# Substitutions in a minibinder against a DUF4440 protein

The target is a bacterial DUF4440 domain-containing protein.

Target sequence: MAAHRPEECDLHIFDAIKTKDLEAAVALYETNATFFLESGEVATGQAAIREALRGWMALEDPQFTTPLQVFFNADQDLAILRGSWTAIAKGPDGAPTKIAGKNIEVVRRQPDGTWRFVIDHPRGAD

Starting minibinder sequence: NRASPEERAEFEREIERLRRRAERKGLSRRIRRSFEIVVRFARQQLGRSADAVEPAFGLMEFLLDS

In silico complex, binder last:
Amino acid sequence: MAAHRPEECDLHIFDAIKTKDLEAAVALYETNATFFLESGEVATGQAAIREALRGWMALEDPQFTTPLQVFFNADQDLAILRGSWTAIAKGPDGAPTKIAGKNIEVVRRQPDGTWRFVIDHPRGAD
Amino acid sequence: NRASPEERAEFEREIERLRRRAERKGLSRRIRRSFEIVVRFARQQLGRSADAVEPAFGLMEFLLDS
């Protein structure tokens, strides 16, 4: 599922979470992208990002609670995305917990016209 | 709206301050590359959309603290 507009990168990540499609989520990232972990560390590159995304794939009911904001650069080949989201996380005992964050990302237009994440910080605007 | 010469000079001083922090921390090559991408984006937003400049500085700081 390719993104044809910058904000679709964020929408398609939540679609991948809903369908539990890890490789669809990975495909939304450039191979050299950076992803901010919940620990505060940064995952760099496809293998590390795939491992980070495994945890995110377990979330239920991901939703953006405000319209995604898109800020293009002058050449319109980069954009910053900002949004607010909620999701349901479950512990080993099965108790649901609502979590939330405010994301900020950088996405880049590819040669084929689709868009991919360069930087993804799910809580970067908290 | 284009940034004034004073606004551009202040922006560049802040970028240089953040770059010196990055050098002191010894950030990985990939994190440095992401930092520079955000710098380029922020420069292009000066005079076009002030709404994007502040988030870009925020992301630069997060990359420095990673």
């Amino acid at each position: 599922m390719a993104a044809h507009r910058p904000e679709e990168c964020d929408l398609h990540i939540f679609d991948a979470i809903k369908t539990k499609d890890l490789e669809a989520a990975v495909a939304l990232y450039e191979t050299n992208a950076t992803f901010f972990l919940e620990s505060g560390e940064v995952a760099t590159g496809q293998a590390a990002i795939r491992e980070a995304l495994r945890g995110w794939m377990a979330l239920e009911d991901p939703q953006f609670t405000t319209p995604l904001q898109v800020f293009f650069n002058a050449d319109q080949d980069l954009a910053i995305l900002r949004g607010s989201w909620t999701a349901i996380a479950k512990g080993p005992d099965g108790a649901p917990t609502k979590i939330a964050g405010k994301n900020i990302e950088v996405v880049r237009r590819q040669p084929d016209g689709t868009w991919r994440f360069v930087i993804d910080h799910p809580r970067g605007a908290d | 709206n284009r940034a004034s010469p004073e606004e551009r000079a202040e922006f560049e001083r802040e970028i240089e301050r953040l770059r010196r922090r990055a050098e002191r921390k010894g950030l990985s090559r990939r994190i440095r590359r992401s930092f520079e991408i955000v710098v380029r984006f922020a420069r292009q937003q000066l005079g076009r959309s002030a709404d994007a400049v502040e988030p870009a500085f925020g992301l630069m700081e997060f990359l420095l603290d990673s």

All structures and outcomes here are computed, not measured.

## Round 1: S66D

Does the substitution S66D make a better or a worse binder?

Prediction: A worse binder. Neither the starting design nor this variant, altered at its last residue, can be placed reliably on the target, so contacts offer no explanation.

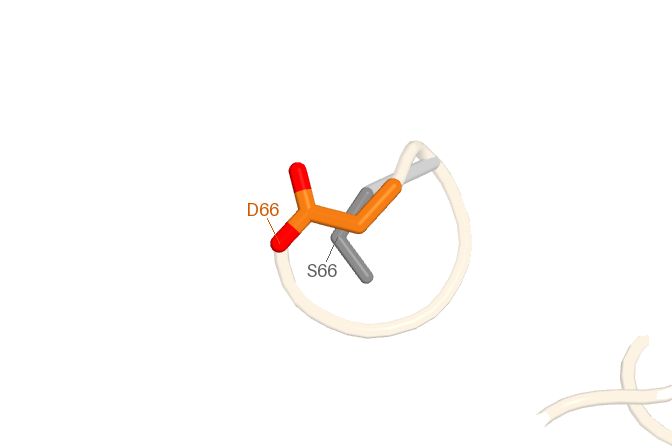
S66D, with the old side chain gray and the new one orange; target residues, blue in the close-ups, are too distant to appear here. These views use one predicted model apiece and draw its polar contacts as dashes; only those that persist from model to model count as bonds in the text.

## Round 2: S34A

How does S34A affect recognition of the target?

Prediction: Recognition suffers. The binder's second helix loses a hydroxyl, but the binding position is uncertain with or without it. The starting design stays.

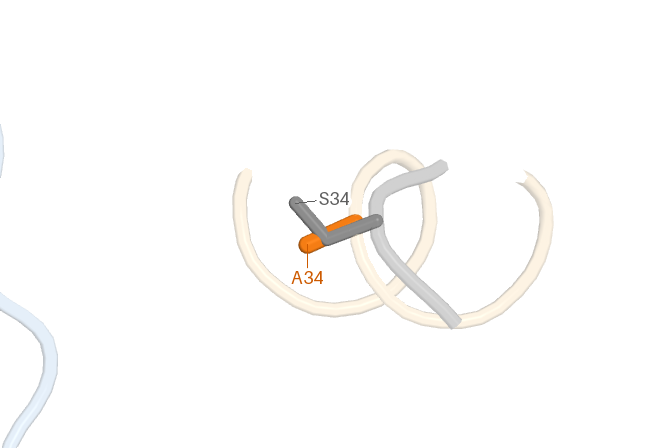
S34A, with no target residue near enough to draw.

## Round 3: P55A

Does P55A favour or disfavour binding?

Prediction: It favours binding. The binder now has a credible pose, with A55 in its third helix against target R82. Proline disrupts helical hydrogen bonding, so alanine may steady this helix. P55A is carried forward.

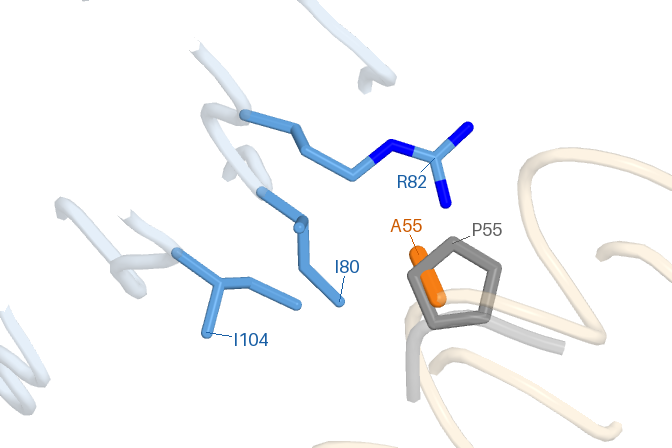
P55A with target I80, R82 and I104.

## Round 4: R30F

Does R30F enhance binding?

Prediction: No, it reduces binding. R30, in the binder's second helix, rests on target T44; with phenylalanine, the pose becomes uncertain. A rigid, nonpolar ring may suit this polar spot poorly.

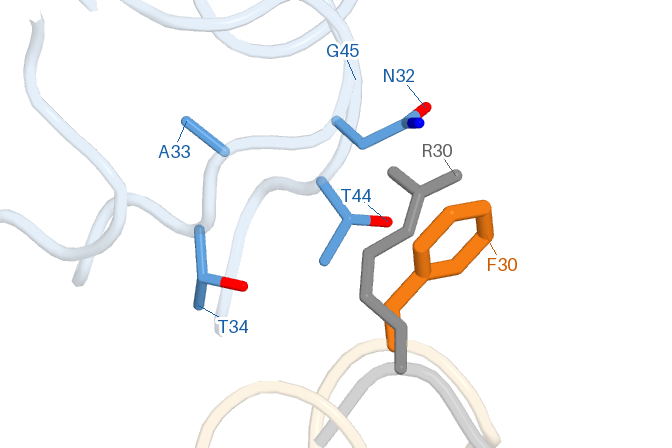
R30F with target N32, A33, T34, T44 and G45.

## Round 5: S34T

Would S34T improve on the best design so far?

Prediction: No, it is a large setback. Binder S34 lies against target I119, whereas the variant has no dependable placement. Threonine keeps the hydroxyl but branches close to the backbone, which may crowd the contact or strain the helix.

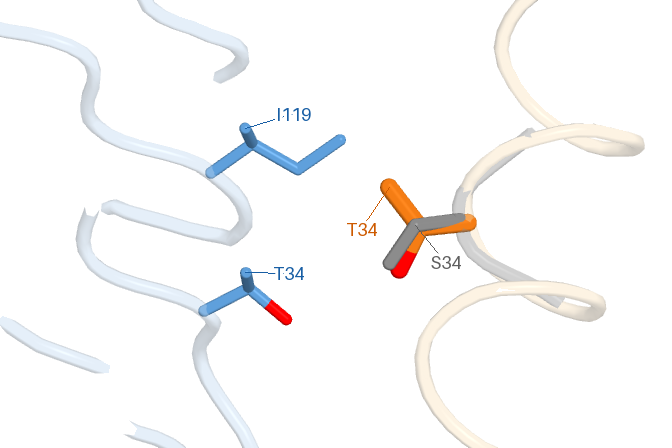
S34T, overlaid on the earlier pose, with target T34 and I119.

## Round 6: F41V

In which direction does F41V push binding?

Prediction: Downward. From the binder's second helix, F41 touches target F71, F72, N73 and I80. Valine leaves the pose unresolved, probably because it is too small to cover this largely hydrophobic patch.

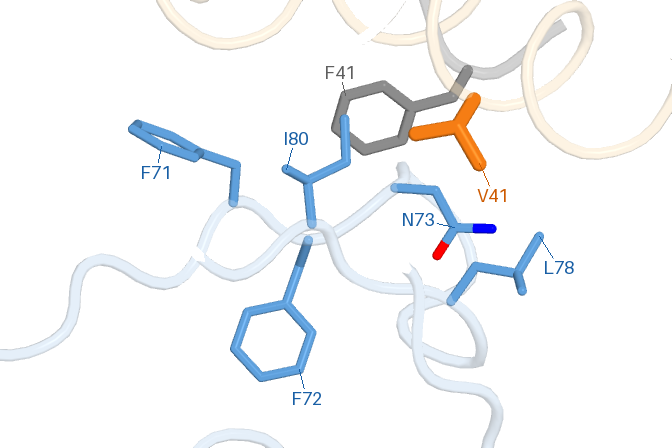
F41V with target F71, F72, N73, L78 and I80.

## Round 7: R30A

Is the binder better or worse with R30A?

Prediction: Worse. Alanine still touches target T44, as arginine does. Elsewhere, binder F41 gains a contact with target A79, and binder Q44 a hydrogen bond to target N73. These contacts do not account for the decline.

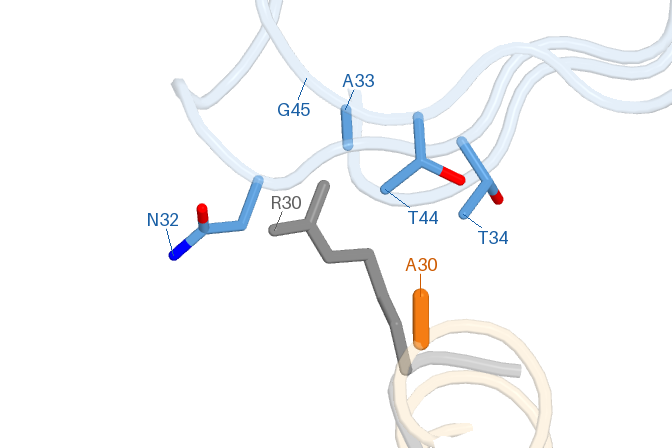
R30A with target N32, A33, T34, T44 and G45.

## Round 8: Q44L

What does Q44L do to recognition?

Prediction: Recognition suffers greatly. Q44, in the binder's second helix, hydrogen-bonds to the backbone of target loop residue A74. Leucine's side chain cannot make that bond, which may be why no reliable pose remains.

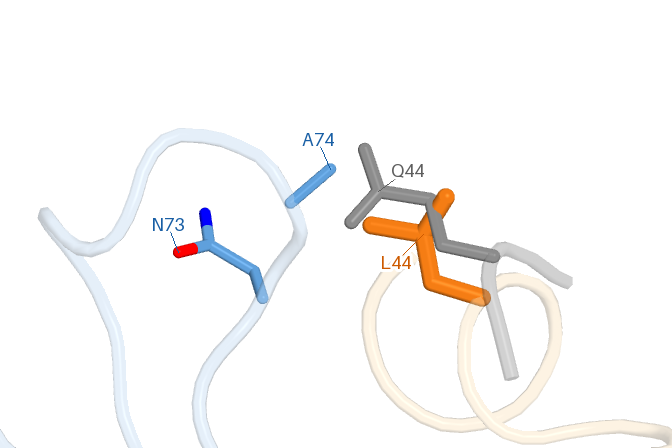
Q44L with target N73 and A74.

## Round 9: A55Y

Is A55Y favourable or unfavourable for binding?

Prediction: Unfavourable. Binder A55 sits against target R82, and tyrosine leaves the placement in doubt. Together with round 3, this suggests the position needs a residue that is both small and suited to a helix.

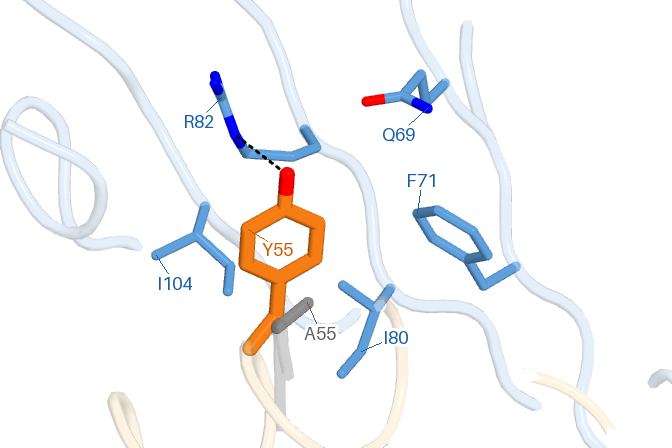
A55Y with target Q69, F71, I80, R82 and I104.

## Round 10: I31Y

Does I31Y strengthen binding?

Prediction: No, it weakens binding sharply. I31, in the binder's second helix, makes a hydrophobic contact with target V42. The tyrosine variant has no convincing pose, perhaps because the larger ring does not fit.

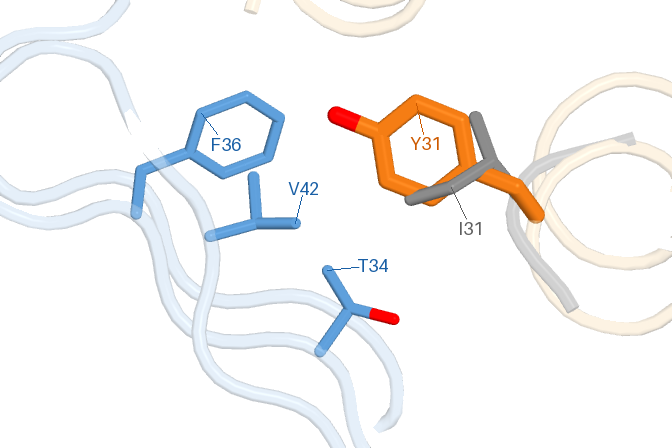
I31Y with target T34, F36 and V42.

## Round 11: F62Q

Would swapping the best design so far for the F62Q variant be an improvement?

Prediction: Yes, an improvement. In the binder's third helix, F62 touches target F36, H121 and G124. Glutamine keeps the first two contacts and adds a hydrogen bond to H121. Its amide plausibly suits the histidine better than a nonpolar ring does. F62Q joins P55A.

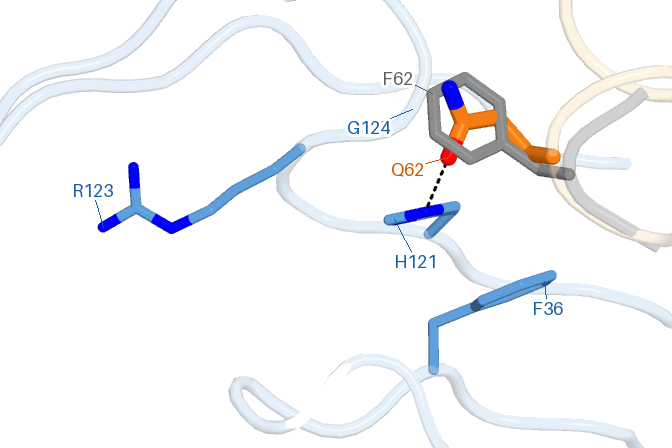
F62Q with target F36, H121, R123 and G124.

## Round 12: S66D

Which way does S66D push binding in the current design?

Prediction: Steeply downward. Binder S66, in the terminal loop, now touches target V42, while aspartate makes no lasting contact. Binder I37 also loses its contact with target L78. Extra negative charge may be unwelcome beside a hydrophobic surface.

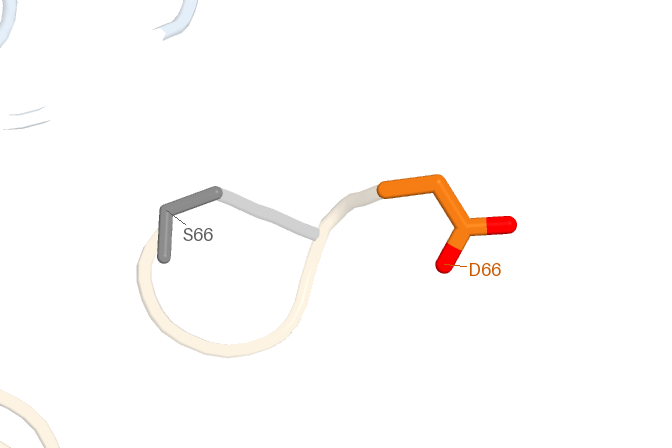
S66D, with no target residue within drawing range.

## Round 13: A56Y

Does A56Y give a better or a worse binder?

Prediction: A much worse binder. A56, in the binder's third helix, only grazes target I80, and with tyrosine the pose is no longer trustworthy. The ring may crowd the interface or the binder's own helices.

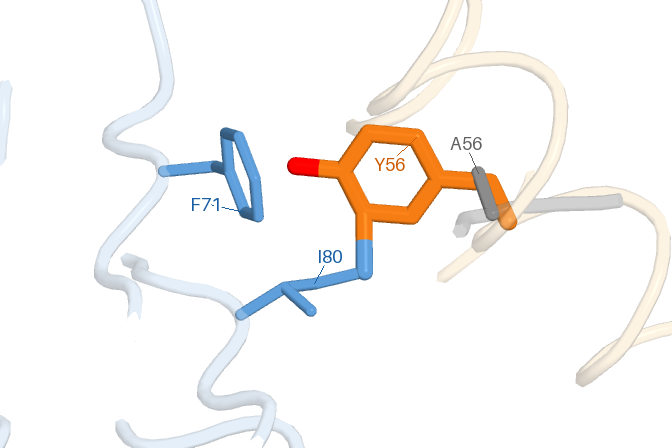
A56Y with target F71 and I80.

## Round 14: G58M

How does recognition respond to G58M?

Prediction: It looks essentially the same. G58, in the binder's third helix, has no persistent target contact, whereas methionine reaches target R82 and A125. The added contact brings no clear benefit, and glycine stays.

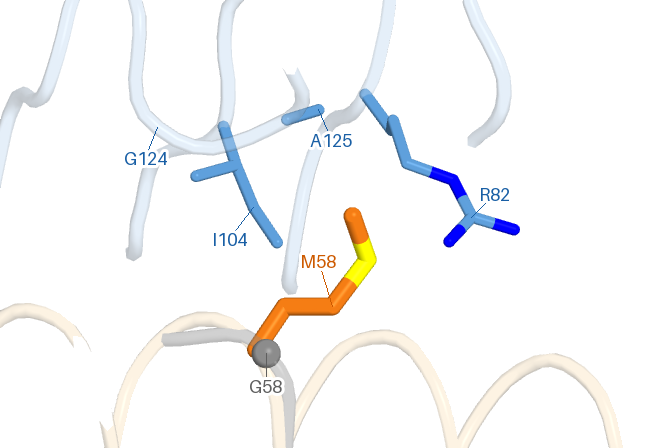
G58M with target R82, I104, G124 and A125.

## Round 15: R30Q

Does R30Q help or hinder binding?

Prediction: It helps. In the best design so far, binder R30 both touches and hydrogen-bonds to target T44. Glutamine keeps only the packing, so contacts do not explain the gain. Since phenylalanine and alanine both fare worse than arginine, a flexible polar side chain may matter more than positive charge. R30Q is kept.

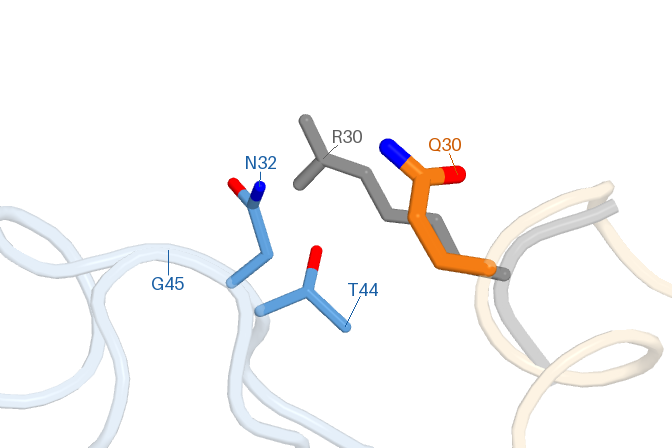
R30Q with target N32, T44 and G45.

## Round 16: S34E

Does S34E enhance binding?

Prediction: Yes, it enhances binding. Like serine here, glutamate hydrogen-bonds to target T34 and lies against target I119. The differences appear elsewhere: binder Q30 gains a hydrogen bond to the backbone of target N32, binder L63 meets target I119, and binder S66 meets target F36, while binder I31 leaves target V42.

Glutamate may reseat the binder while offering both the hydrogen bond that alanine cannot make and a better helical fit than threonine. S34E is kept.

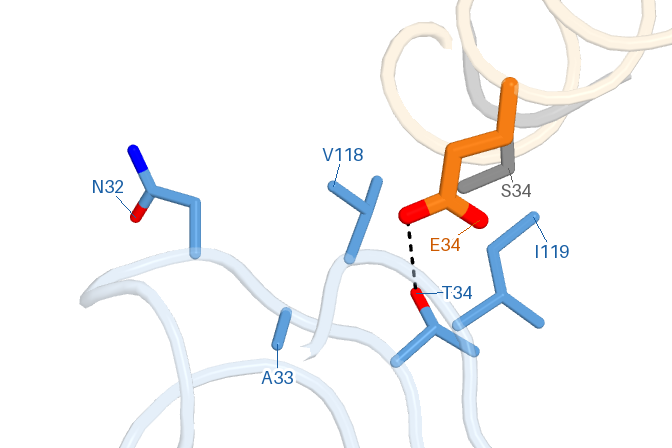
S34E with target N32, A33, T34, V118 and I119.

## What this target wants from a binder

The best design overall carries R30Q+S34E+P55A+F62Q. It is predicted to bind far better than the starting design and has a well-defined modelled interface.

Its sequence: NRASPEERAEFEREIERLRRRAERKGLSRQIRREFEIVVRFARQQLGRSADAVEAAFGLMEQLLDS

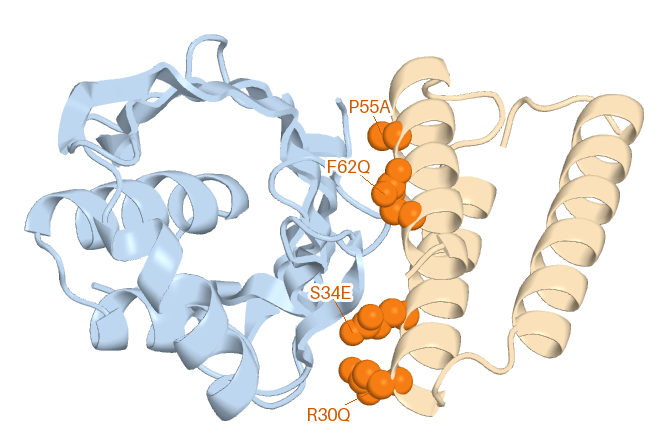
The final complex, with the target pale blue, the binder pale orange and the substituted side chains as orange spheres.

The predictions favour two helices laid across the target's strands, with hydrophobic packing at the centre. The binder's second helix supplies a large aromatic residue, F41, against target F71, F72, N73, L78 and I80, while binder I37 also touches L78. In the third helix, a small A55 fits against target F71 and R82. Binder L59 covers target I104 and I119, and binder L63 covers target F36 and I119. Positions 37, 59 and 63 are never varied, so their roles rest on modelled contacts alone.

Around this centre, the predictions favour flexible polar side chains. Binder Q30 and Q44 hydrogen-bond to the target backbone at N32 and A74, respectively, while binder E34 bonds to target T34 and binder Q62 to target H121. Two untested binder residues add to these: Q45 bonds to the backbone of target F72, and E54 forms a salt bridge with target R82.

In the binder, the predictions argue against proline at 55, tyrosine at 31, 55 or 56, and valine at 41. They also disfavour phenylalanine or alanine at 30, alanine or threonine at 34, leucine at 44 and aspartate at 66. As R30A and G58M show, more contacts do not necessarily mean better predicted binding.